# Side-chain changes in a nanobody directed at an ester cyclase

The site on this Actinomycetota ester cyclase poses a mixed chemical problem: a binder must cover valines, leucines and phenylalanines while accommodating nearby aspartates and polar backbone groups.

Target sequence: MLEAFVAEDVVEHQRGNSPGLDGVKAVANVLHRWMSDFSLTVEDVVVAGDVVWTRNRARGINTGSVMGLAPTNQPLEVDVFDVGRFENDKMVEHWGVADQLGLLLQVGFDPRTAGRQRA

Starting nanobody (VHH): QVQLQESGGGSVQAGGSLTLSCAASGYSLSVHIVGWFRQAPGKENEGVAAIGMTGSSTTYADSVKGRFTISRDNAKDTVYLRMNSLKPEDTAIYYCASIPAVLIPYPEGPYWGQGTQVTVSS

Here is the predicted structure of the unmutated complex.
């Protein structure tokens, strides 16, 4: 039923997401591989014409490998921002960003220091 | 404090009508897609109908097309399911659920109601 509310050719601006409806479905699968007890709660919403802005909080337990790292088995919590443009109640365009640095730090990977060389 | 609650269930004879209501409190339904689902005894949940944020887009299960109508009143944060020409096969617990329209890719964790029983006798 949810497919009726997303355009088949939805335009996805978030880097790393696949285009179209198939990309939308694939995102859910990735999150379930990274964590158990996954939840996403809406913290704030703004409507500007045909565009809806949300600030969301994703939560779960890191039971899957992220970036090849062993699972921590600890809670994860990440801010996620999603924006959608709608035509006739269908999402035709999507923007998104998550606090990826915050996520990586929680799983024990600091990309700000990962490139250092050691003898 | 966030709640989604169904009402309007009951018993009717075959051919009768009922209207179910799904009301939100503690949050706004105006940016949510809302769906009605049903579960008959011993069966899995079945999607019945769904409505987009403004009501301009709706979808129905084939088994209820032409008999059921979903609608919404965003000023009241309420969605309705008008059920006409009811059959014994429509007997089930009916649930409503909502999810923010922008979060369709993350369907895990929609708000669910507690359910309302509909019984259709022959």
């Amino acid at each position: 039923m949810l497919e009726a509310f997303v355009a088949e050719d939805v335009v996805e601006h978030q880097r790393g997401n696949s285009p179209g409806l198939d990309g939308v479905k694939a995102v859910a699968n990735v999150l379930h591989r990274w964590m158990s007890d996954f939840s996403l709660t809406v913290e704030d919403v703004v409507v500007a014409g045909d565009v809806v802005w949300t600030r969301n909080r994703a939560r779960g337990i890191n039971t899957g490998s992220v970036m090849g790292l062993a699972p921590t088995n600890q809670p994860l919590e990440v801010d996620v921002f999603d924006v959608g443009r709608f035509e006739n109640d269908k999402m035709v365009e999507h923007w998104g960003v998550a606090d990826q640095l915050g996520l990586l730090l929680q799983v024990g990977f600091d990309p700000r220091t990962a490139g250092r060389q050691r003898a | 404090q966030v709640q989604l609650q169904e009402s309007g269930g009951g018993s009717v004879q075959a051919g009768g009508s009922l209207t179910l209501s799904c009301a939100a409190s503690g949050y706004s339904l105006s940016v949510h897609i809302v769906g009605w689902f049903r579960q008959a005894p011993g069966k899995e949940n079945e999607g019945v109908a769904a409505i987009g944020m403004t009501g301009s887009s709706t979808t129905y299960a084939d088994s209820v097309k032409g008999r059921f109508t979903i609608s919404r009143d965003n000023a009241k944060d309420t969605v309705y399911l008008r059920m006409n020409s009811l059959k014994p096969e429509d007997t089930a617990i009916y649930y409503c659920a909502s999810i923010p329209a922008v979060l369709i890719p993350y369907p895990e964790g929609p708000y669910w109601g507690q359910g309302t029983q509909v019984t259709v006798s022959s």

All structures and changes in binding described here are computed, not measured. Residues are numbered sequentially along each chain, not by an antibody scheme. Each candidate carries mutations in the binder and is compared with its parent, the best design so far.

## 1. Ile33→Tyr/Ile104→Tyr

Binder Ile33, in CDR1, rests on target Phe5, and Ile104, in CDR3, meets target Leu2, Phe5 and Val6. For the double tyrosine variant, predicted affinity falls relative to the parent. Tyr33 gains hydrogen bonds to the backbone of target Phe5 and Asp89, while Tyr104 trades target Phe5 for Glu3. The new bonds may not repay the cost of fitting larger, more polar side chains.

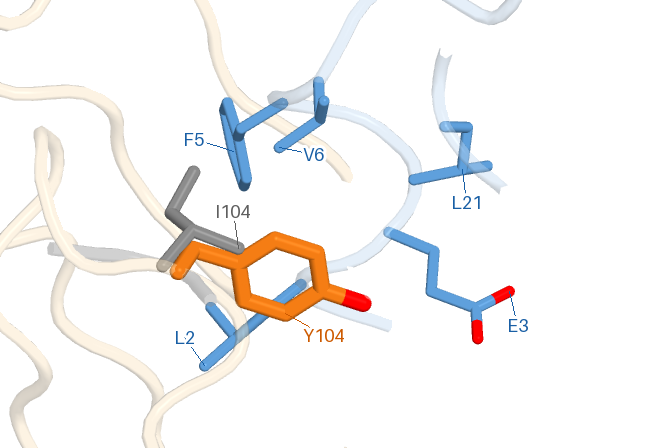
Ile104→Tyr is shown with the old side chain gray, the new one orange, and target Leu2, Glu3, Phe5, Val6 and Leu21 blue. Dashes in these pictures mark polar contacts in a single prediction; a bond that most other predictions lack is treated as absent in the text.

## 2. Pro100→Tyr

Binder Pro100, in CDR3, lies against target Val42. In terms of predicted binding, Pro100→Tyr makes the binder superior to the parent, and it is carried forward. Tyr100 reaches target Val45 as well, and CDR2 gains hydrogen bonds to the target backbone. The broad ring probably covers these nonpolar strand residues more fully.

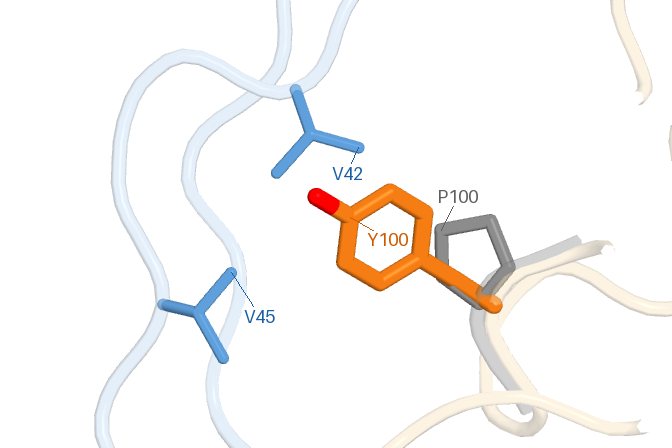
Pro100→Tyr is shown beside target Val42 and Val45.

## 3. Ala101→Pro

Binder Ala101, in CDR3, contacts target Phe86. With proline in place, the target is predicted to be engaged worse than by the parent. Pro101 keeps that contact, but other binder loops lose contacts with target Ala4, Val52 and Asn88, so the rigid ring may shift how the binder sits.

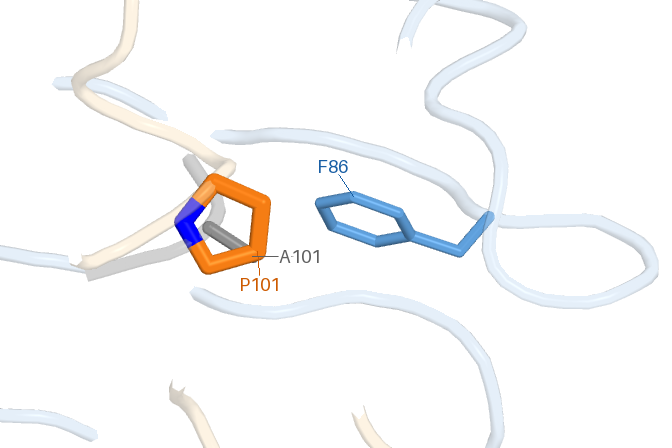
Ala101→Pro is shown beside target Phe86.

## 4. Gly52→Ala

Binder Gly52, in CDR2, only grazes target Phe5 and Asp89. For the alanine variant, predicted affinity falls sharply, and no reliable bound structure emerges. This position likely lacks room for even a methyl group, or needs a backbone shape that favors glycine.

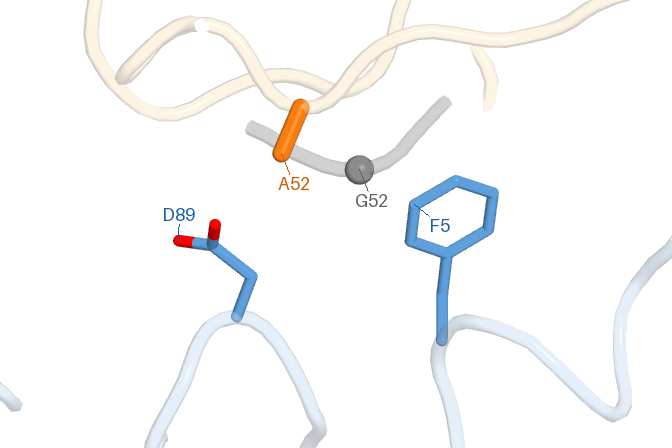
Gly52→Ala appears with target Phe5 and Asp89.

## 5. Ala101→Pro/Pro110→Ile

In the binder's CDR3, Ala101 touches target Phe86, while Pro110 has no consistent partner. These mutations presumably leave binding on par with the parent, which is retained. Pro101 still meets target Phe86, and Ile110 brushes target Leu2. Comparison with candidate 3 suggests that Ile110 offsets the proline's cost, though so faint a contact hardly explains how.

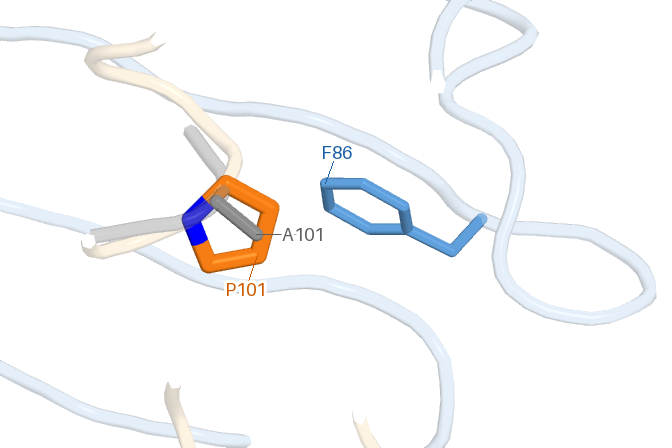
Ala101→Pro is drawn next to target Phe86.

## 6. Gly52→Met/Ala101→Val

Binder Gly52 sits close to target Phe5 and Asp89, and Ala101 leans on target Phe86. With methionine and valine in place, modelled engagement is far worse than the parent's. No trustworthy pose is found. Crowding at position 52 would fit candidate 4, although Val101 may contribute.

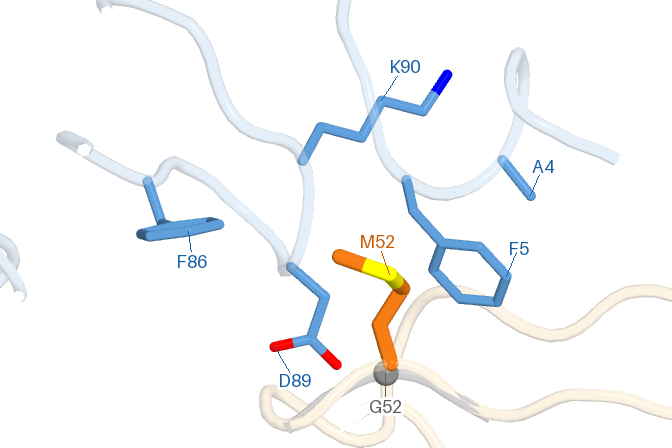
Gly52→Met, laid onto the parent's pose, is shown with target Phe5, Phe86 and Asp89.

## 7. Gly52→Lys/Ser56→Trp

Binder Gly52 makes only glancing contact, whereas Ser56, also in CDR2, hydrogen-bonds to target Asn88 and Asp89. For this variant, predicted affinity drops steeply, and its placement is uncertain. Lysine could in principle pair with target Asp89, but losing the glycine, perhaps compounded by tryptophan's bulk, seems to outweigh any attraction.

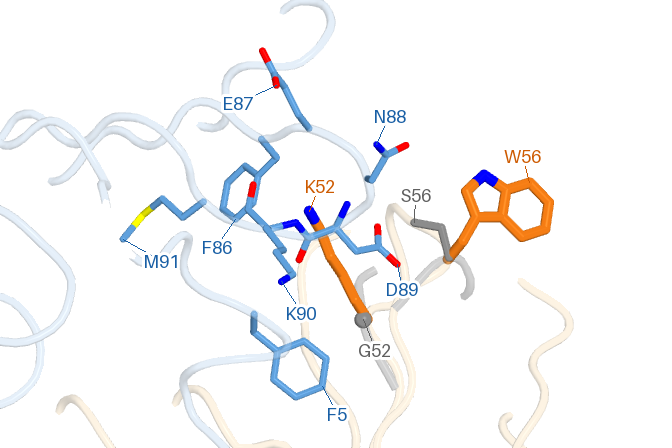
Gly52→Lys/Ser56→Trp, laid onto the parent's pose, appears with target Phe5 and Phe86 through Met91.

## 8. Gly52→Ala/Thr58→Ala

In the binder's CDR2, Gly52 borders target Phe5 and Asp89, and Thr58 makes no lasting contact. The two alanines presumably make binding far inferior to the parent's. The complex again cannot be modelled with confidence, so trimming Thr58 apparently does not rescue Ala52.

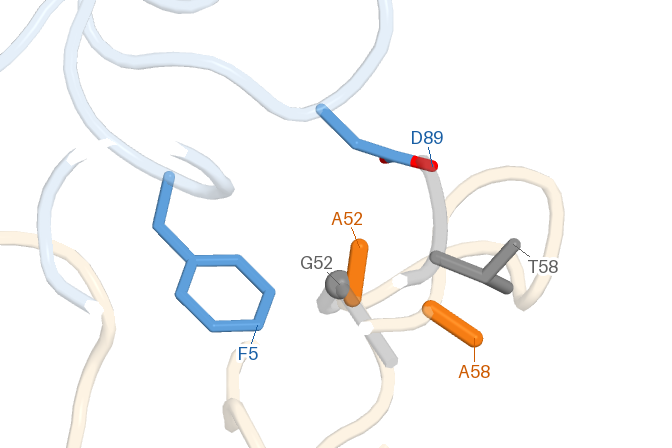
Gly52→Ala/Thr58→Ala is shown with target Phe5 and Asp89.

## 9. Gly55→Ala/Val102→Trp

Binder Gly55, in CDR2, bonds through its backbone to target Asp89, while Val102, in CDR3, nestles against target Thr54, Asp82, Val83 and Phe86. With both mutations in place, the target is expected to be engaged far worse. No dependable pose results. Alanine may strain the CDR2 turn, tryptophan may overfill the valine's space, or both.

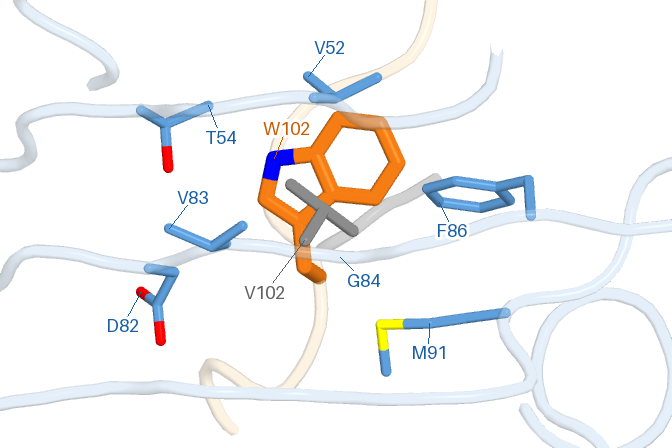
Val102→Trp is drawn among target Thr54, Asp82, Val83 and Phe86.

## 10. Val102→Tyr/Pro105→Phe

In the binder's CDR3, Val102 faces the target's strands, and Pro105 touches target Val24 on a helix. For this variant, computed affinity falls far below the parent's. Tyr102 gains target Val52 and Met91 but loses Val83, Phe105 adds target His94, and CDR2 loses hydrogen bonds. The added bulk may displace the binder, though neither mutation can be singled out.

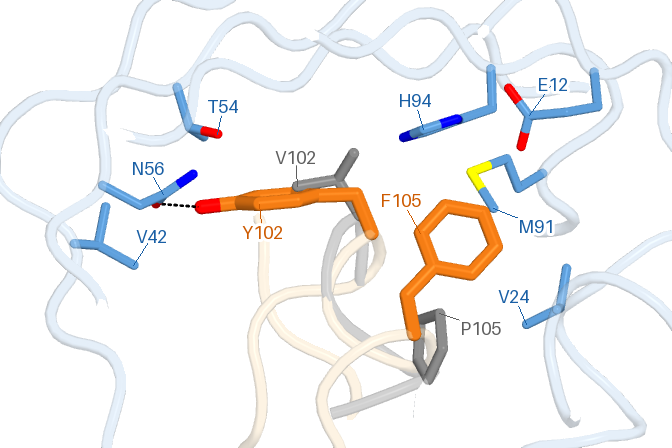
Val102→Tyr/Pro105→Phe appears with target Val24, Thr54, Met91 and His94.

## 11. Gly109→Ala/Pro110→Ile

Neither Gly109 nor Pro110, late in the binder's CDR3, holds a stable contact with the target. In terms of predicted binding, the pair of mutations makes the binder superior to the parent, and both are carried forward. Ala109 just reaches target Leu40, Ile110 has no regular partner, and CDR2 loses some hydrogen bonds. The contacts do not explain the gain; a more favorable loop shape is one possibility.

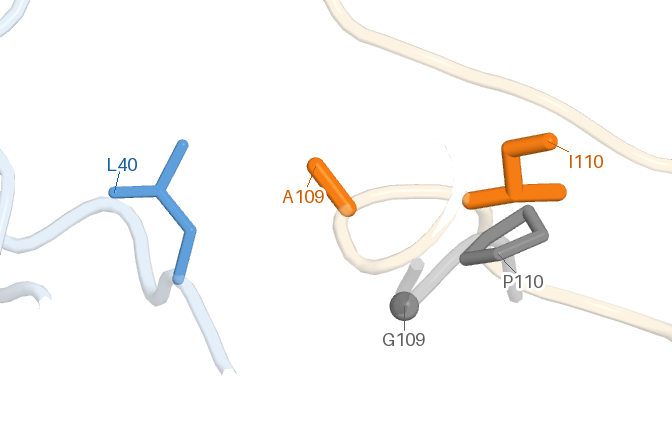
Gly109→Ala/Pro110→Ile is shown with target Leu40.

## 12. Ile51→Phe/Val102→Ile

Binder Ile51, in CDR2, skims target Phe5, and Val102 sits on target Thr54, Asp82 and Val83. With both enlarged, modelled engagement is far worse than the parent's. Phe51 stays marginal, Ile102 adds target Gly84, and binder Leu103 trades target Asp82 for Val42. Position 102 may be tightly limited in size, or Phe51 may disturb the binder's own packing.

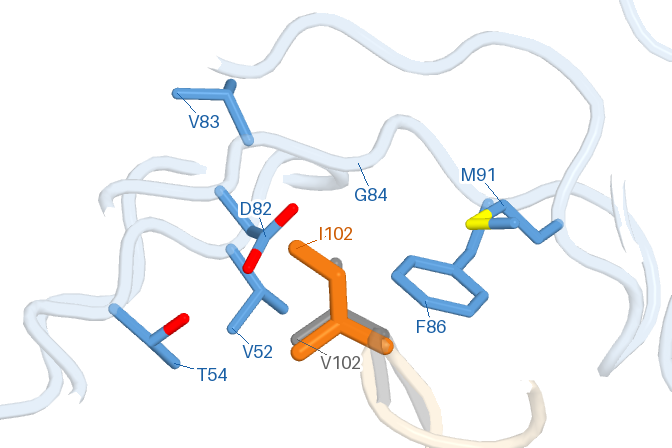
Val102→Ile is drawn among target Thr54, Asp82, Val83 and Gly84.

## 13. Met53→Ile/Glu108→His

Binder Met53, in CDR2, contacts target Phe86, while Glu108, in CDR3, hydrogen-bonds to target His32 and touches target Phe38. For this variant, predicted affinity falls. Those contacts persist, and Ile53 adds a backbone bond to target Asp89, so the contacts leave the decline unexplained. Methionine's flexibility or glutamate's charge may matter.

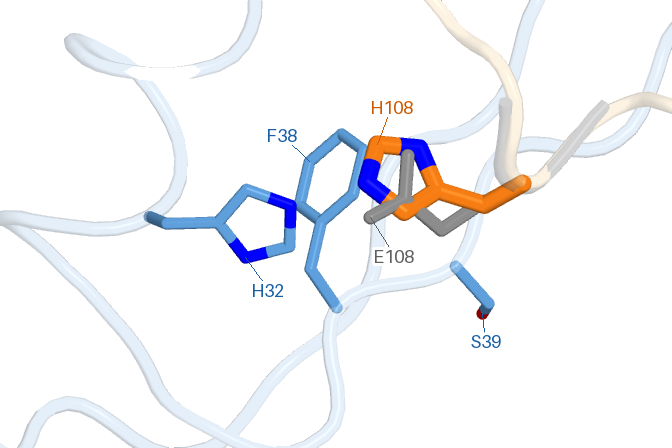
Glu108→His appears with target His32, Phe38 and Ser39.

## 14. Ser56→Lys

Binder Ser56 bonds to target Asp89 through both backbone and side chain. Lysine presumably leaves binding on par with the parent, and it is not adopted. Only the backbone bond remains, suggesting that the hydroxyl is dispensable or that a positive charge near the aspartate compensates.

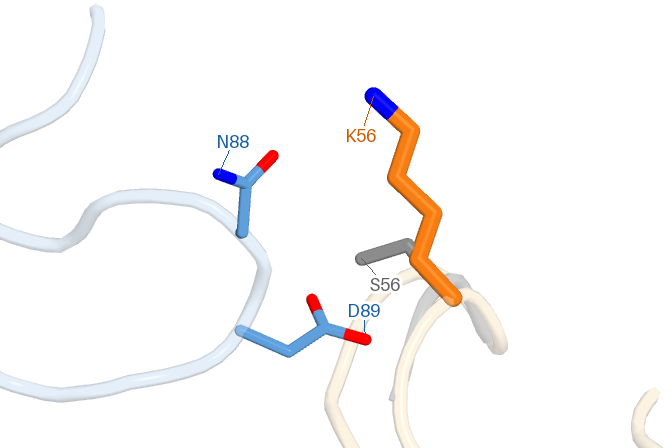
Ser56→Lys is shown beside target Asn88 and Asp89.

## 15. Ala101→Pro/Pro105→Phe

Binder Ala101 meets target Phe86, and Pro105 meets target Val24. With both mutations in place, the target is predicted to be engaged better, and this candidate becomes the parent. Pro101 keeps its contact, while Phe105 spreads across target Glu3, Val6, Leu21, Val24 and Lys25. Burying the ring plausibly helps, although its effect is not isolated. Both mutations appear earlier in discarded candidates, so their value seems to depend on the surrounding sequence.

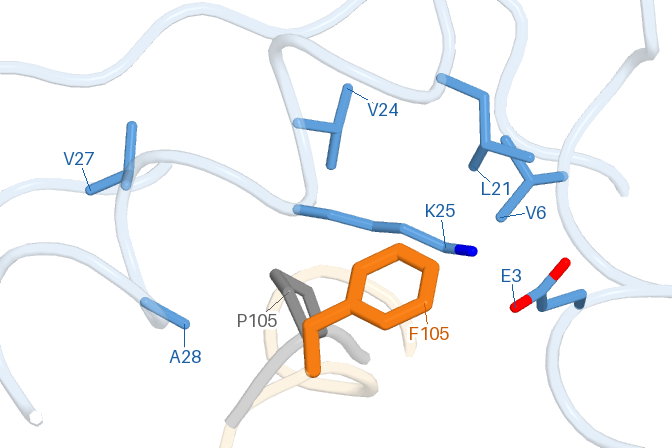
Pro105→Phe is drawn among target Glu3, Val6, Leu21, Val24 and Lys25.

## 16. Thr54→Ile/Phe105→Leu

Binder Thr54, in CDR2, bonds to target Asp89 through hydroxyl and backbone, and Phe105 covers the patch around target Val24. For this variant, predicted affinity falls sharply. Ile54 lacks the hydroxyl bond, and Leu105 reaches only target Val24 and Lys25. Either the lost hydrogen bond or the reduced nonpolar coverage could be responsible.

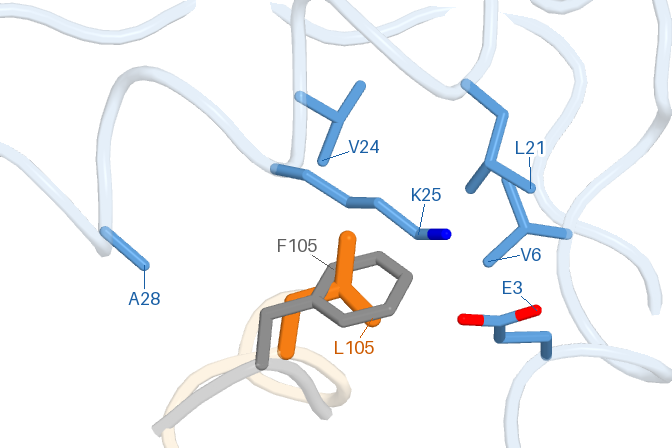
Phe105→Leu appears with target Glu3, Val6, Leu21, Val24 and Lys25.

## 17. Ala109→Ser

Binder Ala109 lightly touches target Leu40. Serine presumably makes binding inferior to the parent's. The light contact persists and other CDR3 residues gain packing, so the contacts offer no clear cause. A hydroxyl may be poorly suited beside the leucine, or may alter the loop's shape.

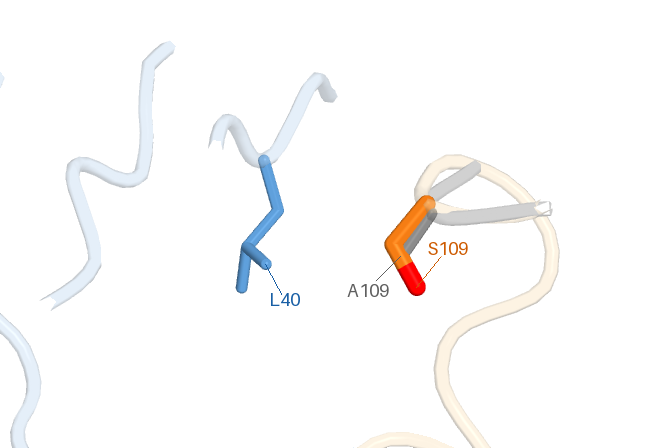
Ala109→Ser is shown beside target Leu40.

## 18. Val102→Ser/Phe105→Asn

Binder Val102 lies on the strands around target Phe86, and Phe105 spans target Val6, Leu21 and their neighbors. With serine and asparagine in place, computed engagement is far worse than the parent's. Ser102 makes only faint contacts, and Asn105 leaves its patch for target Leu40. Smaller polar side chains probably forfeit the benefit of shielding nonpolar surface from water.

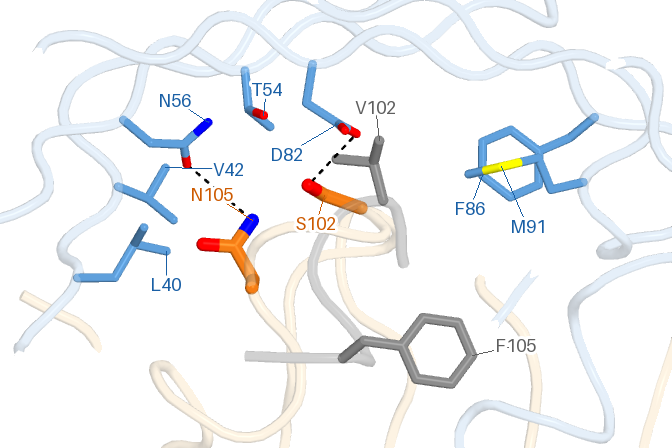
Val102→Ser/Phe105→Asn is drawn with target Leu40, Thr54, Asp82 and Phe86.

## The final design and the target's preferences

The best design is candidate 15, which carries Pro100→Tyr/Ala101→Pro/Pro105→Phe/Gly109→Ala/Pro110→Ile. It is predicted to bind far better than the starting nanobody, and its interface is modelled with confidence.

Final sequence: QVQLQESGGGSVQAGGSLTLSCAASGYSLSVHIVGWFRQAPGKENEGVAAIGMTGSSTTYADSVKGRFTISRDNAKDTVYLRMNSLKPEDTAIYYCASIYPVLIFYPEAIYWGQGTQVTVSS

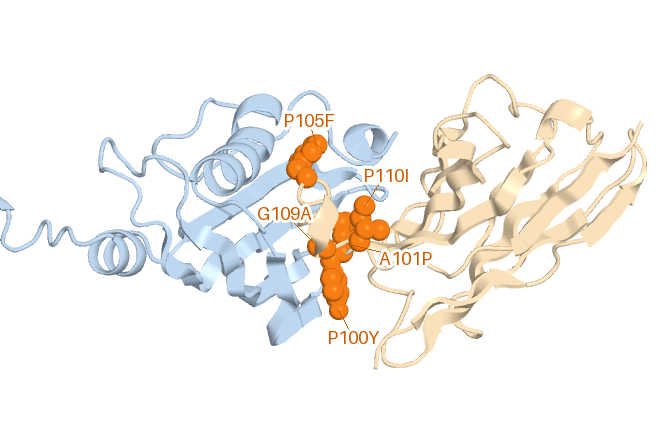
The final complex shows the target in pale blue, the binder in pale orange, and side chains that differ from the start as orange spheres.

The predictions favor a largely nonpolar CDR3, with aromatic rings at binder position 100, over target Val42 and Val45, and at 105, against target Val6, Leu21 and Val24. Compact valine appears best at 102, although every replacement there comes with a second mutation. Ala109 and Ile110 are favored as a pair despite little contact, while Pro101 is accepted only in combination. Binder Leu103, Ile104 and Tyr106 complete the packing, and Glu108 bonds to target His32.

In CDR2, the predictions favor glycine at 52 and a turn, from Met53 to Ser57, whose backbone surrounds target Asp89 with hydrogen bonds. The hydroxyls of binder Thr54 and Ser56 join in, though the latter appears replaceable. The predictions argue against any side chain at 52 and against serine at 109. Less certainly, because the mutations are paired, they disfavor tyrosines at 33 and 104, larger or polar residues at 102, and smaller or polar substitutes for Phe105.